# Fitting an antibody to a PqqD family protein

The binder covers a largely helical surface of a PqqD family protein from Bdellovibrionota, where aromatic and aliphatic side chains lie beside glutamates and lysine-bearing loops. Structures and binding outcomes alike are computed, and none comes from an experiment.

Target sequence: MKLNANIAFNKVNDDEIKVLKLDDDNNVYTLEKYVAHVFEMVSNGDEVPAIKKKISEQLKSKSEKEIDAFLSSTMDEFQKLGFFE

Starting antibody Fv: VH: DVQLQESGPSLVKPSQTLSLTCSVTGDSVASNLWSWIRKFPGNRLEYMGYVDEGGDTFYNPSLKSRISITRDTSKNQYYLDLNSVTTEDTATYYCANEFLDYWGQGTLVTVSA VL: DIVLTQSPATLSVTPGNSVSLSCRASQSVFGQLHWYQQKSHESPRLLIKFAVVLASGIPSRFSGSGSGTDFTLSINSVETEDFGMYFCQQNVRKPQTFGGGTKLEIK

A model of the two together, with the target as the first chain:
Amino acid sequence: MKLNANIAFNKVNDDEIKVLKLDDDNNVYTLEKYVAHVFEMVSNGDEVPAIKKKISEQLKSKSEKEIDAFLSSTMDEFQKLGFFE
Amino acid sequence: DVQLQESGPSLVKPSQTLSLTCSVTGDSVASNLWSWIRKFPGNRLEYMGYVDEGGDTFYNPSLKSRISITRDTSKNQYYLDLNSVTTEDTATYYCANEFLDYWGQGTLVTVSA
Amino acid sequence: DIVLTQSPATLSVTPGNSVSLSCRASQSVFGQLHWYQQKSHESPRLLIKFAVVLASGIPSRFSGSGSGTDFTLSINSVETEDFGMYFCQQNVRKPQTFGGGTKLEIK
């Protein structure tokens, strides 16, 4: 997936990213911890299998089904918010 | 199986410090993130804060810096201190893990003169 | 803070009928929306993880749906042990927050 041209972001720290839609002053999004990690990996061009592997290492106590649900809903929401093409 | 058990006083006077212990079995306090939650009369739940695997903390800003969460990894315990309590702090207090899938049984703490 | 608004506040149902409980978030929770049941004198019990994943040991009559800001817990063919409080909870942004709850009671 490719970051939309109207999207800018700032990595505040390892667990926080602020995302801004450049064409909408009222849409600043704060992404935290695991959601921020997924956003960063997608923005770097990582594919779903690699993202799943990394997130599974962070969420060791969660089943594959839980990881899949988290990733699917997170990536669907990124699309709905217009973060990626 | 992870088990959590709250312990501490059931009655605390206003202006005092409420101090609770969570004893953890089946998992390591040192290796995970551990939470405190409370439930007020009237069924309102409030997430109070956590201590993480690195020993770093997060506190709900609603508690106005009255809260402290600490741990003793050698005892596999973590603790809640809530300073300067009022009757509005009367609640059932729970310890829980990061994703709130394991909870202690809860302990009712009444703040009354 | 992310506000979770649950509706209705109270839901009366005859056992055997199906119900749906609503949770609406003030901003996107990215699928980190979880559902809990709490009966009198018990700790909260996790029902649904990540909006849609049934927790271990939870009967299949429970299901979750929704994304973004609008979420639903459904109970098909309510049984007498299902009466109690139901809370939604988000774990996407600090502080983590809970909904105000829905009381499920016998009609």

Numbering is sequential along each chain. Mutations belong to the antibody, and other residues without a heavy-chain or light-chain label belong to the target. CDRs are the antibody's binding loops. Each step modifies, and is compared with, the incumbent: the best design so far.

## Step 1: heavy-chain F99I + light-chain S28N + F30Y + R93S

Heavy-chain F99 contacts Y34, L59 and K62; light-chain S28 hydrogen-bonds to E77, light-chain F30 meets a hydrophobic patch around L31, and light-chain R93 pairs with E32. What if all four change?

Result: A large predicted loss. No reliable pose emerges, leaving the cause unresolved.

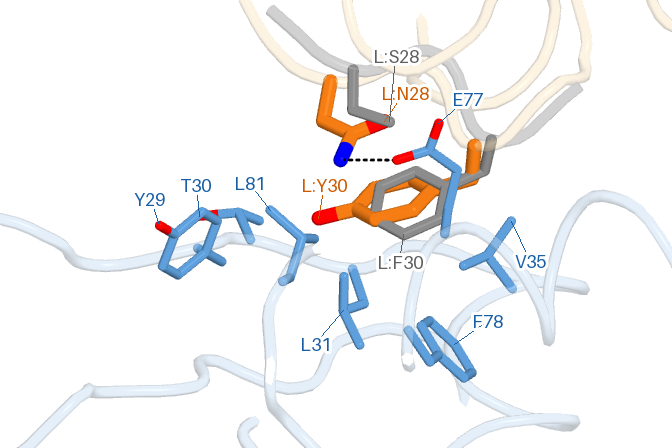
Light-chain F30Y + S28N near L31, E77 and F78, with old side chains gray, new ones orange and target residues blue. The close-ups each come from a single predicted structure, whose polar contacts are dashed; the text counts only contacts that most of the models share.

## Step 2: heavy-chain F99W

This CDR-H3 phenylalanine rests against Y34, L59 and K62. How does the larger tryptophan fare?

Result: It is predicted to impair binding. It touches the same residues, so contacts do not explain why.

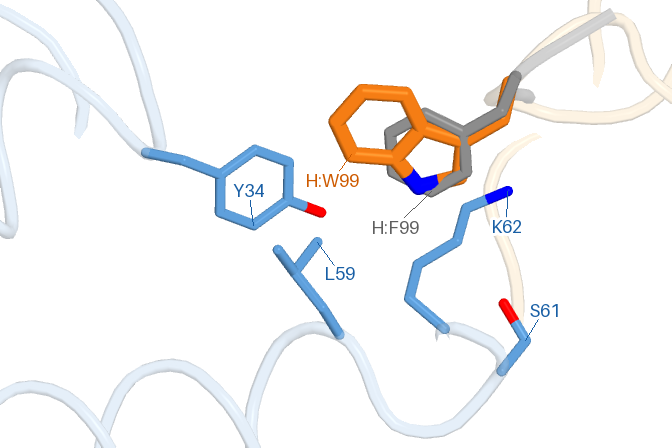
Heavy-chain F99W beside Y34, L59 and K62.

## Step 3: heavy-chain E98Y + light-chain G31L

The CDR-H3 glutamate pairs with K33 and hydrogen-bonds to Y34, while the CDR-L1 glycine grazes S73. What do tyrosine and leucine do?

Result: They are predicted to be severely damaging, with no dependable pose. Lost charge pairing or crowding could contribute.

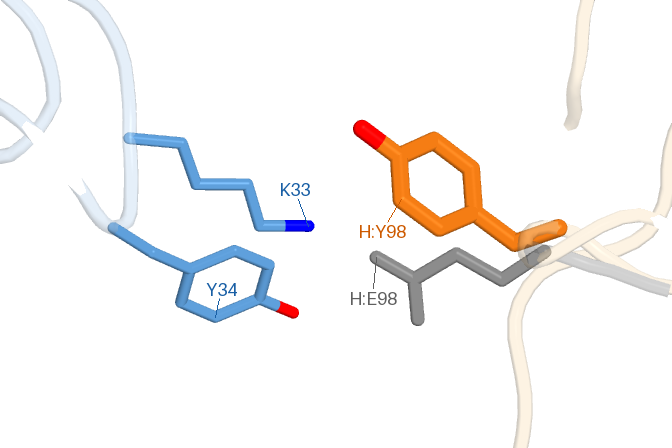
Heavy-chain E98Y near K33 and Y34, overlaid on the earlier pose.

## Step 4: heavy-chain A30S + L33E + light-chain R93T + K94R

In CDR-H1, alanine lacks steady contact and leucine brushes K33. In CDR-L3, arginine and lysine both engage E32. What follows from rearranging the charges?

Result: A predicted gain makes this the incumbent. Heavy-chain E33 forms a salt bridge with K33, and light-chain R94 takes over the bridge to E32. Charge matching plausibly helps, though no mutation is isolated.

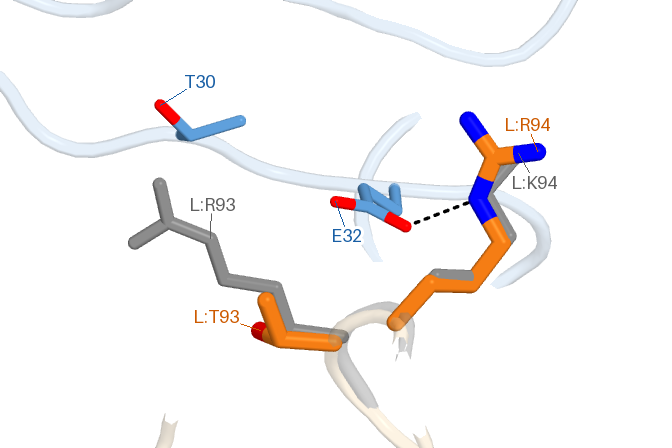
Light-chain R93T + K94R beside T30 and E32.

## Step 5: light-chain G31P

This glycine lightly touches S73. What happens with proline?

Result: The change is computed to be strongly unfavorable. The pose becomes uncertain, perhaps because proline restricts the loop's backbone.

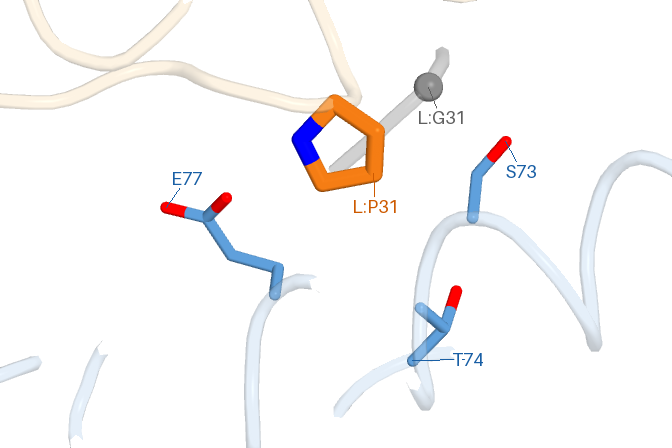
Light-chain G31P near S73, T74 and E77.

## Step 6: heavy-chain F99W + light-chain P95N

The phenylalanine contacts Y34, L59 and K62; the CDR-L3 proline has no steady target partner. How do tryptophan and asparagine fare together?

Result: The pair is predicted to be advantageous and is kept. Neither gains a partner, but light-chain R94 adds contacts with E16 and K33. Since tryptophan alone was unfavorable earlier, a loosened CDR-L3 or the changed background may matter.

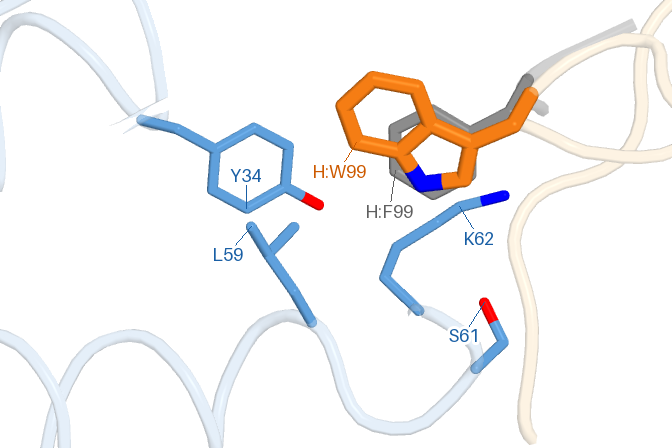
Heavy-chain F99W among Y34, L59 and K62.

## Step 7: heavy-chain Y50L + light-chain K49Y + T93V + R94L

The CDR-H2 tyrosine grazes K33, the framework lysine pairs with E66, threonine touches E32, and arginine bridges E16 and E32. What if all are replaced?

Result: Predicted binding is impaired. Those salt bridges vanish, suggesting that these glutamates favor positive partners.

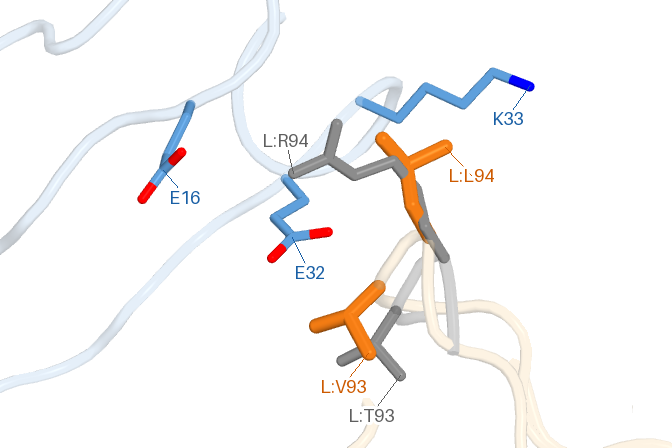
Light-chain R94L + T93V near E16, E32 and K33.

## Step 8: heavy-chain Y50R + light-chain G31D

Tyrosine skims K33, and glycine skims S73. What does adding charges do?

Result: It brings a large predicted loss. The pose shifts, placing the aspartate against F70 and the arginine near K18, both plausibly poor surroundings for those charges.

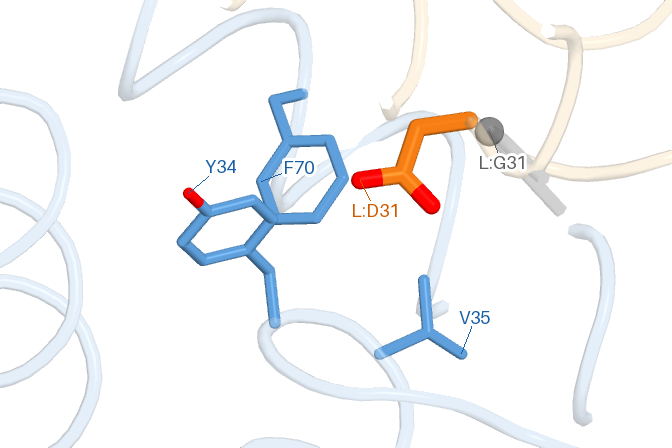
Light-chain G31D near Y34, V35 and F70, with the old binder overlaid on the new pose.

## Step 9: heavy-chain E98M + light-chain F50E

The glutamate engages K33 and Y34; the CDR-L2 phenylalanine lies against E66 and F70. What if one loses a charge and the other gains one?

Result: This is predicted to be highly damaging. Methionine touches Y34 but loses the polar bonds, and light-chain E50 replaces heavy-chain D101 in pairing with K62. Lost aromatic packing may also hurt.

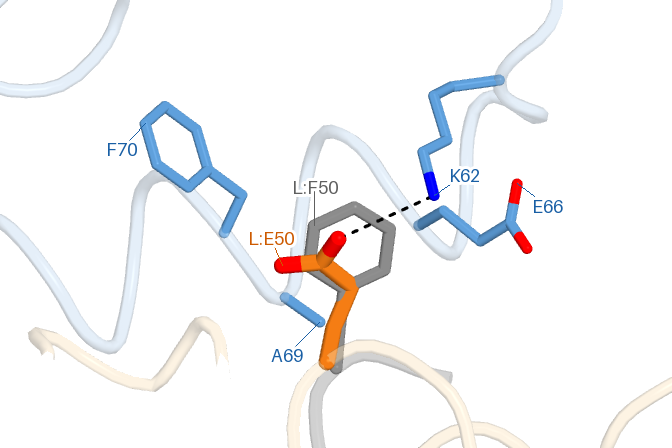
Light-chain F50E near K62, E66 and F70.

## Step 10: light-chain G31P

The glycine still grazes S73. How does proline fare in the current incumbent?

Result: Another large predicted loss. No reliable pose appears, again suggesting a backbone constraint.

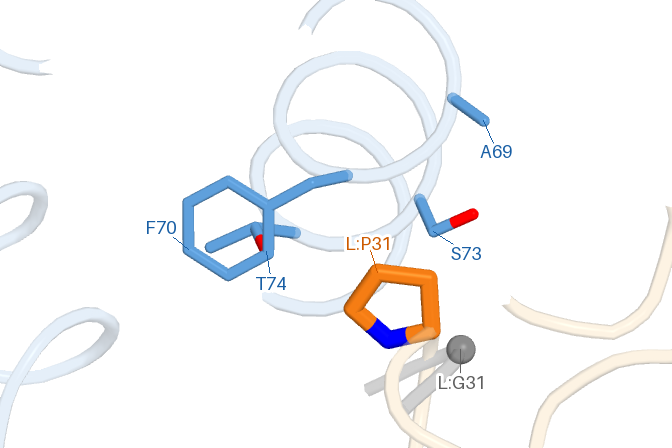
Light-chain G31P near S73 and T74, overlaid on the earlier pose.

## Step 11: light-chain V53Y

This CDR-L2 valine touches K65 and E66. What does tyrosine change?

Result: It is predicted to improve binding and is carried forward. The ring meets A69, heavy-chain N32 hydrogen-bonds to S61, and heavy-chain E98 reaches L59 and K62. Some Y34 and E77 contacts disappear, so the benefit may reflect a resettled interface.

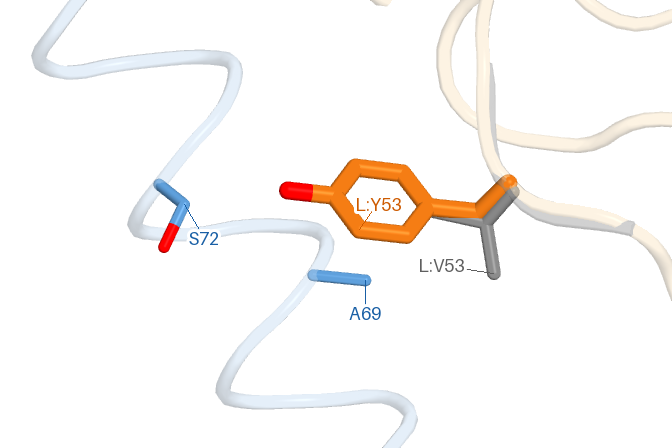
Light-chain V53Y near A69 and S72, with the old binder overlaid on the new pose.

## Step 12: light-chain G31P

The glycine now makes a backbone hydrogen bond to S73. What does proline do here?

Result: It is computed to be very unfavorable. Proline touches S73 and T74 without that bond, and light-chain F30 loses Y29, V35 and F83, suggesting a displaced loop.

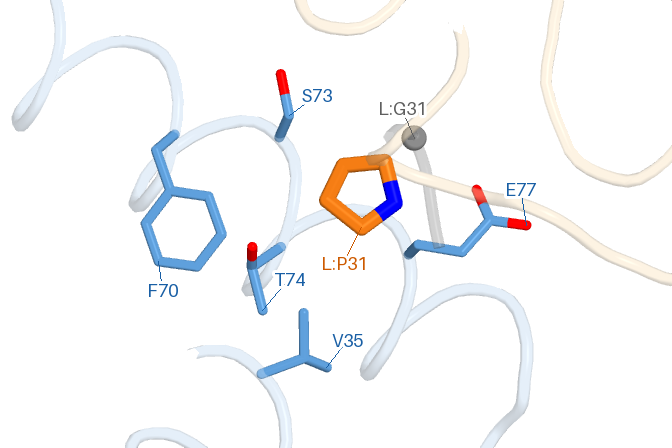
Light-chain G31P near V35, S73 and T74.

## Step 13: heavy-chain S30A + W99F + light-chain Y53V + T93L

Serine lacks steady contact, tryptophan touches L59, K62 and F70, tyrosine meets A69, and threonine meets E32. What comes of three reversions plus a leucine?

Result: A predicted loss. The heavy-chain contacts gained in step 11 disappear, possibly through removal of the tyrosine, and phenylalanine misses F70.

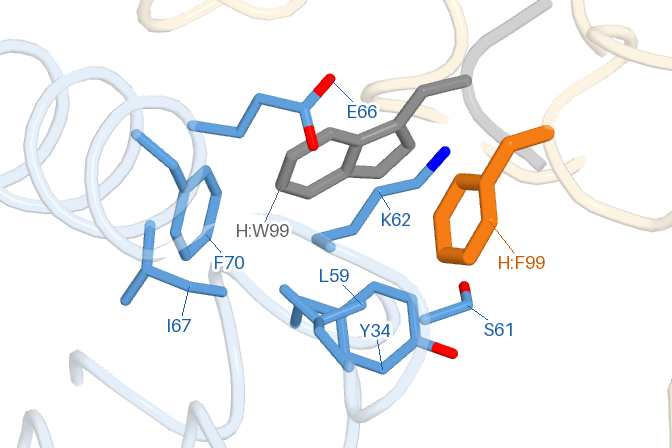
Heavy-chain W99F among Y34, L59, K62 and F70.

## Step 14: heavy-chain N32Y + light-chain K49Y

The CDR-H1 asparagine hydrogen-bonds to S61, and the lysine pairs with E66. How do two tyrosines compare?

Result: They are computed to be unfavorable. One rests on K60 and S61, the other on E66, apparently without compensating for the lost polar bonds.

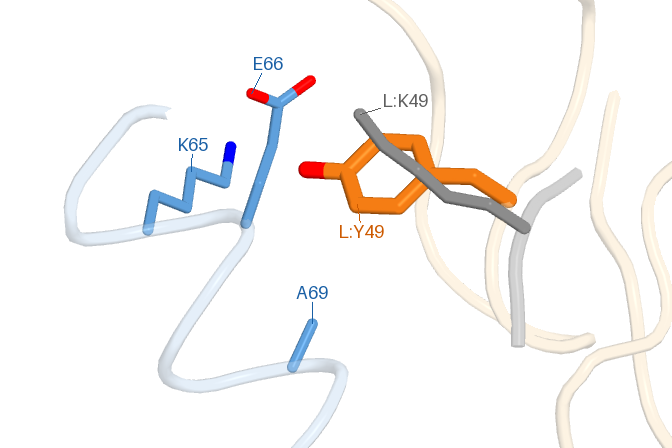
Light-chain K49Y beside K65, E66 and A69.

## Step 15: heavy-chain N32D + E33F + light-chain F50Y + Y53I

The heavy-chain pair bonds with S61 and K33, while the light-chain pair covers A69 and F70. What if both sites change?

Result: Predicted binding is greatly impaired. The light-chain replacements still touch the helix, but both heavy-chain replacements lose steady contact, a likely contributor.

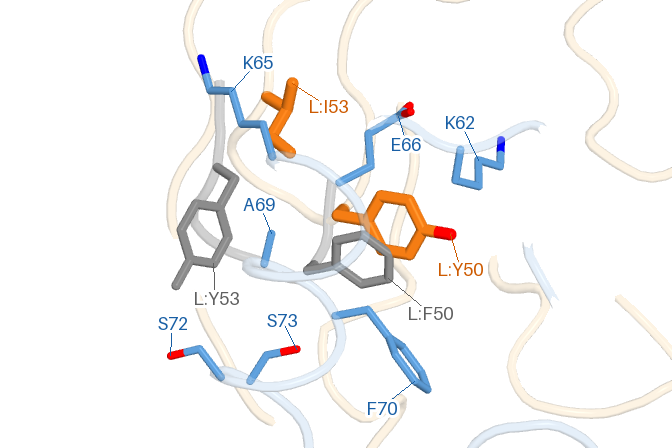
Light-chain F50Y + Y53I near E66, A69 and F70.

## Step 16: heavy-chain E53Y + light-chain T93S

The CDR-H2 glutamate scarcely reaches Q58, and threonine rests against E32. What do tyrosine and serine bring?

Result: They are computed to be favorable, giving a new incumbent. Tyrosine lies against K60 and hydrogen-bonds to the K60 and S61 backbone, while serine hydrogen-bonds to E32. These bonds may outweigh the lost bridge between heavy-chain E98 and K33.

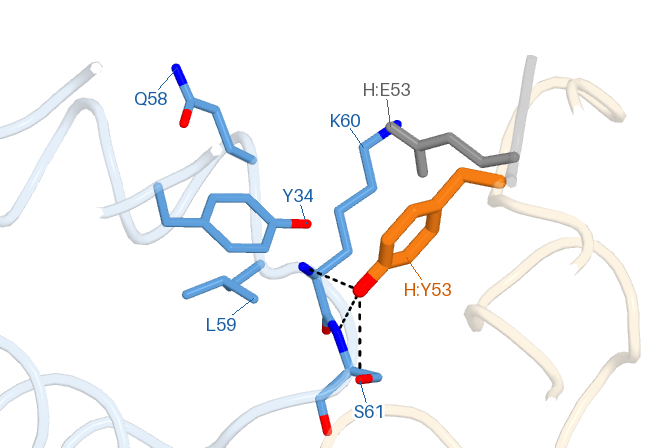
Heavy-chain E53Y beside Q58, K60 and S61.

## Step 17: light-chain S28F + F50L

The CDR-L1 serine touches Y29; phenylalanine covers A69, F70 and S73. What if one grows and the other shrinks?

Result: The pair is predicted to be tolerated, with little change, and the incumbent stays. Light-chain F28 adds L81 while light-chain L50 loses S73, perhaps an even trade.

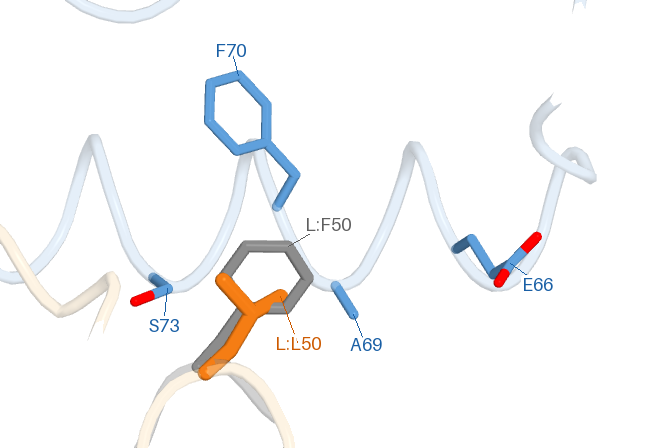
Light-chain F50L near A69, F70 and S73.

## Step 18: light-chain G31P

The glycine retains its backbone hydrogen bond to S73. How does this incumbent respond to proline?

Result: A predicted loss, though smaller than before. Proline touches S73 and E77 but lacks the bond, again consistent with an unsuitable loop shape.

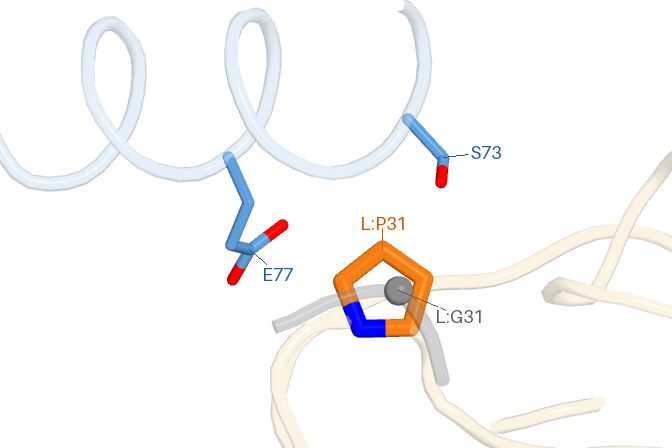
Light-chain G31P beside S73 and E77.

## What does this target want from a binder?

The best design combines steps 4, 6, 11 and 16, a large predicted gain over the start.

Final sequence: VH: DVQLQESGPSLVKPSQTLSLTCSVTGDSVSSNEWSWIRKFPGNRLEYMGYVDYGGDTFYNPSLKSRISITRDTSKNQYYLDLNSVTTEDTATYYCANEWLDYWGQGTLVTVSA VL: DIVLTQSPATLSVTPGNSVSLSCRASQSVFGQLHWYQQKSHESPRLLIKFAVYLASGIPSRFSGSGSGTDFTLSINSVETEDFGMYFCQQNVSRNQTFGGGTKLEIK

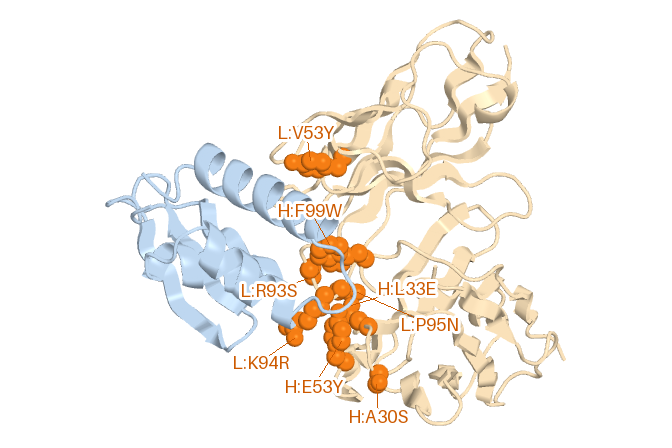
The final complex, with the target pale blue, the binder pale orange and side chains differing from the start as orange spheres.

The predictions favor hydrophobic packing: light-chain F30 in the patch around L31, V35 and F78, heavy-chain W99 against L59 and F70, and light-chain F50 and light-chain Y53 over A69. Only that tyrosine's benefit is isolated. Tryptophan's value depends on context, and light-chain F50L is tolerated alongside S28F.

They also favor complementary charges: heavy-chain E33 for K33, heavy-chain D101 for K62, light-chain K49 for E66 and light-chain R94 for E32. Hydrogen-bonding side chains suit heavy-chain positions 32, 53 and 98 around S61, and light-chain position 93 beside E32.

Finally, they favor keeping glycine at light-chain position 31. Proline is consistently unfavorable there, and combinations containing leucine or aspartate at that position also lose. Combinations that trade the interface's salt bridges for packing alone are likewise predicted to impair binding.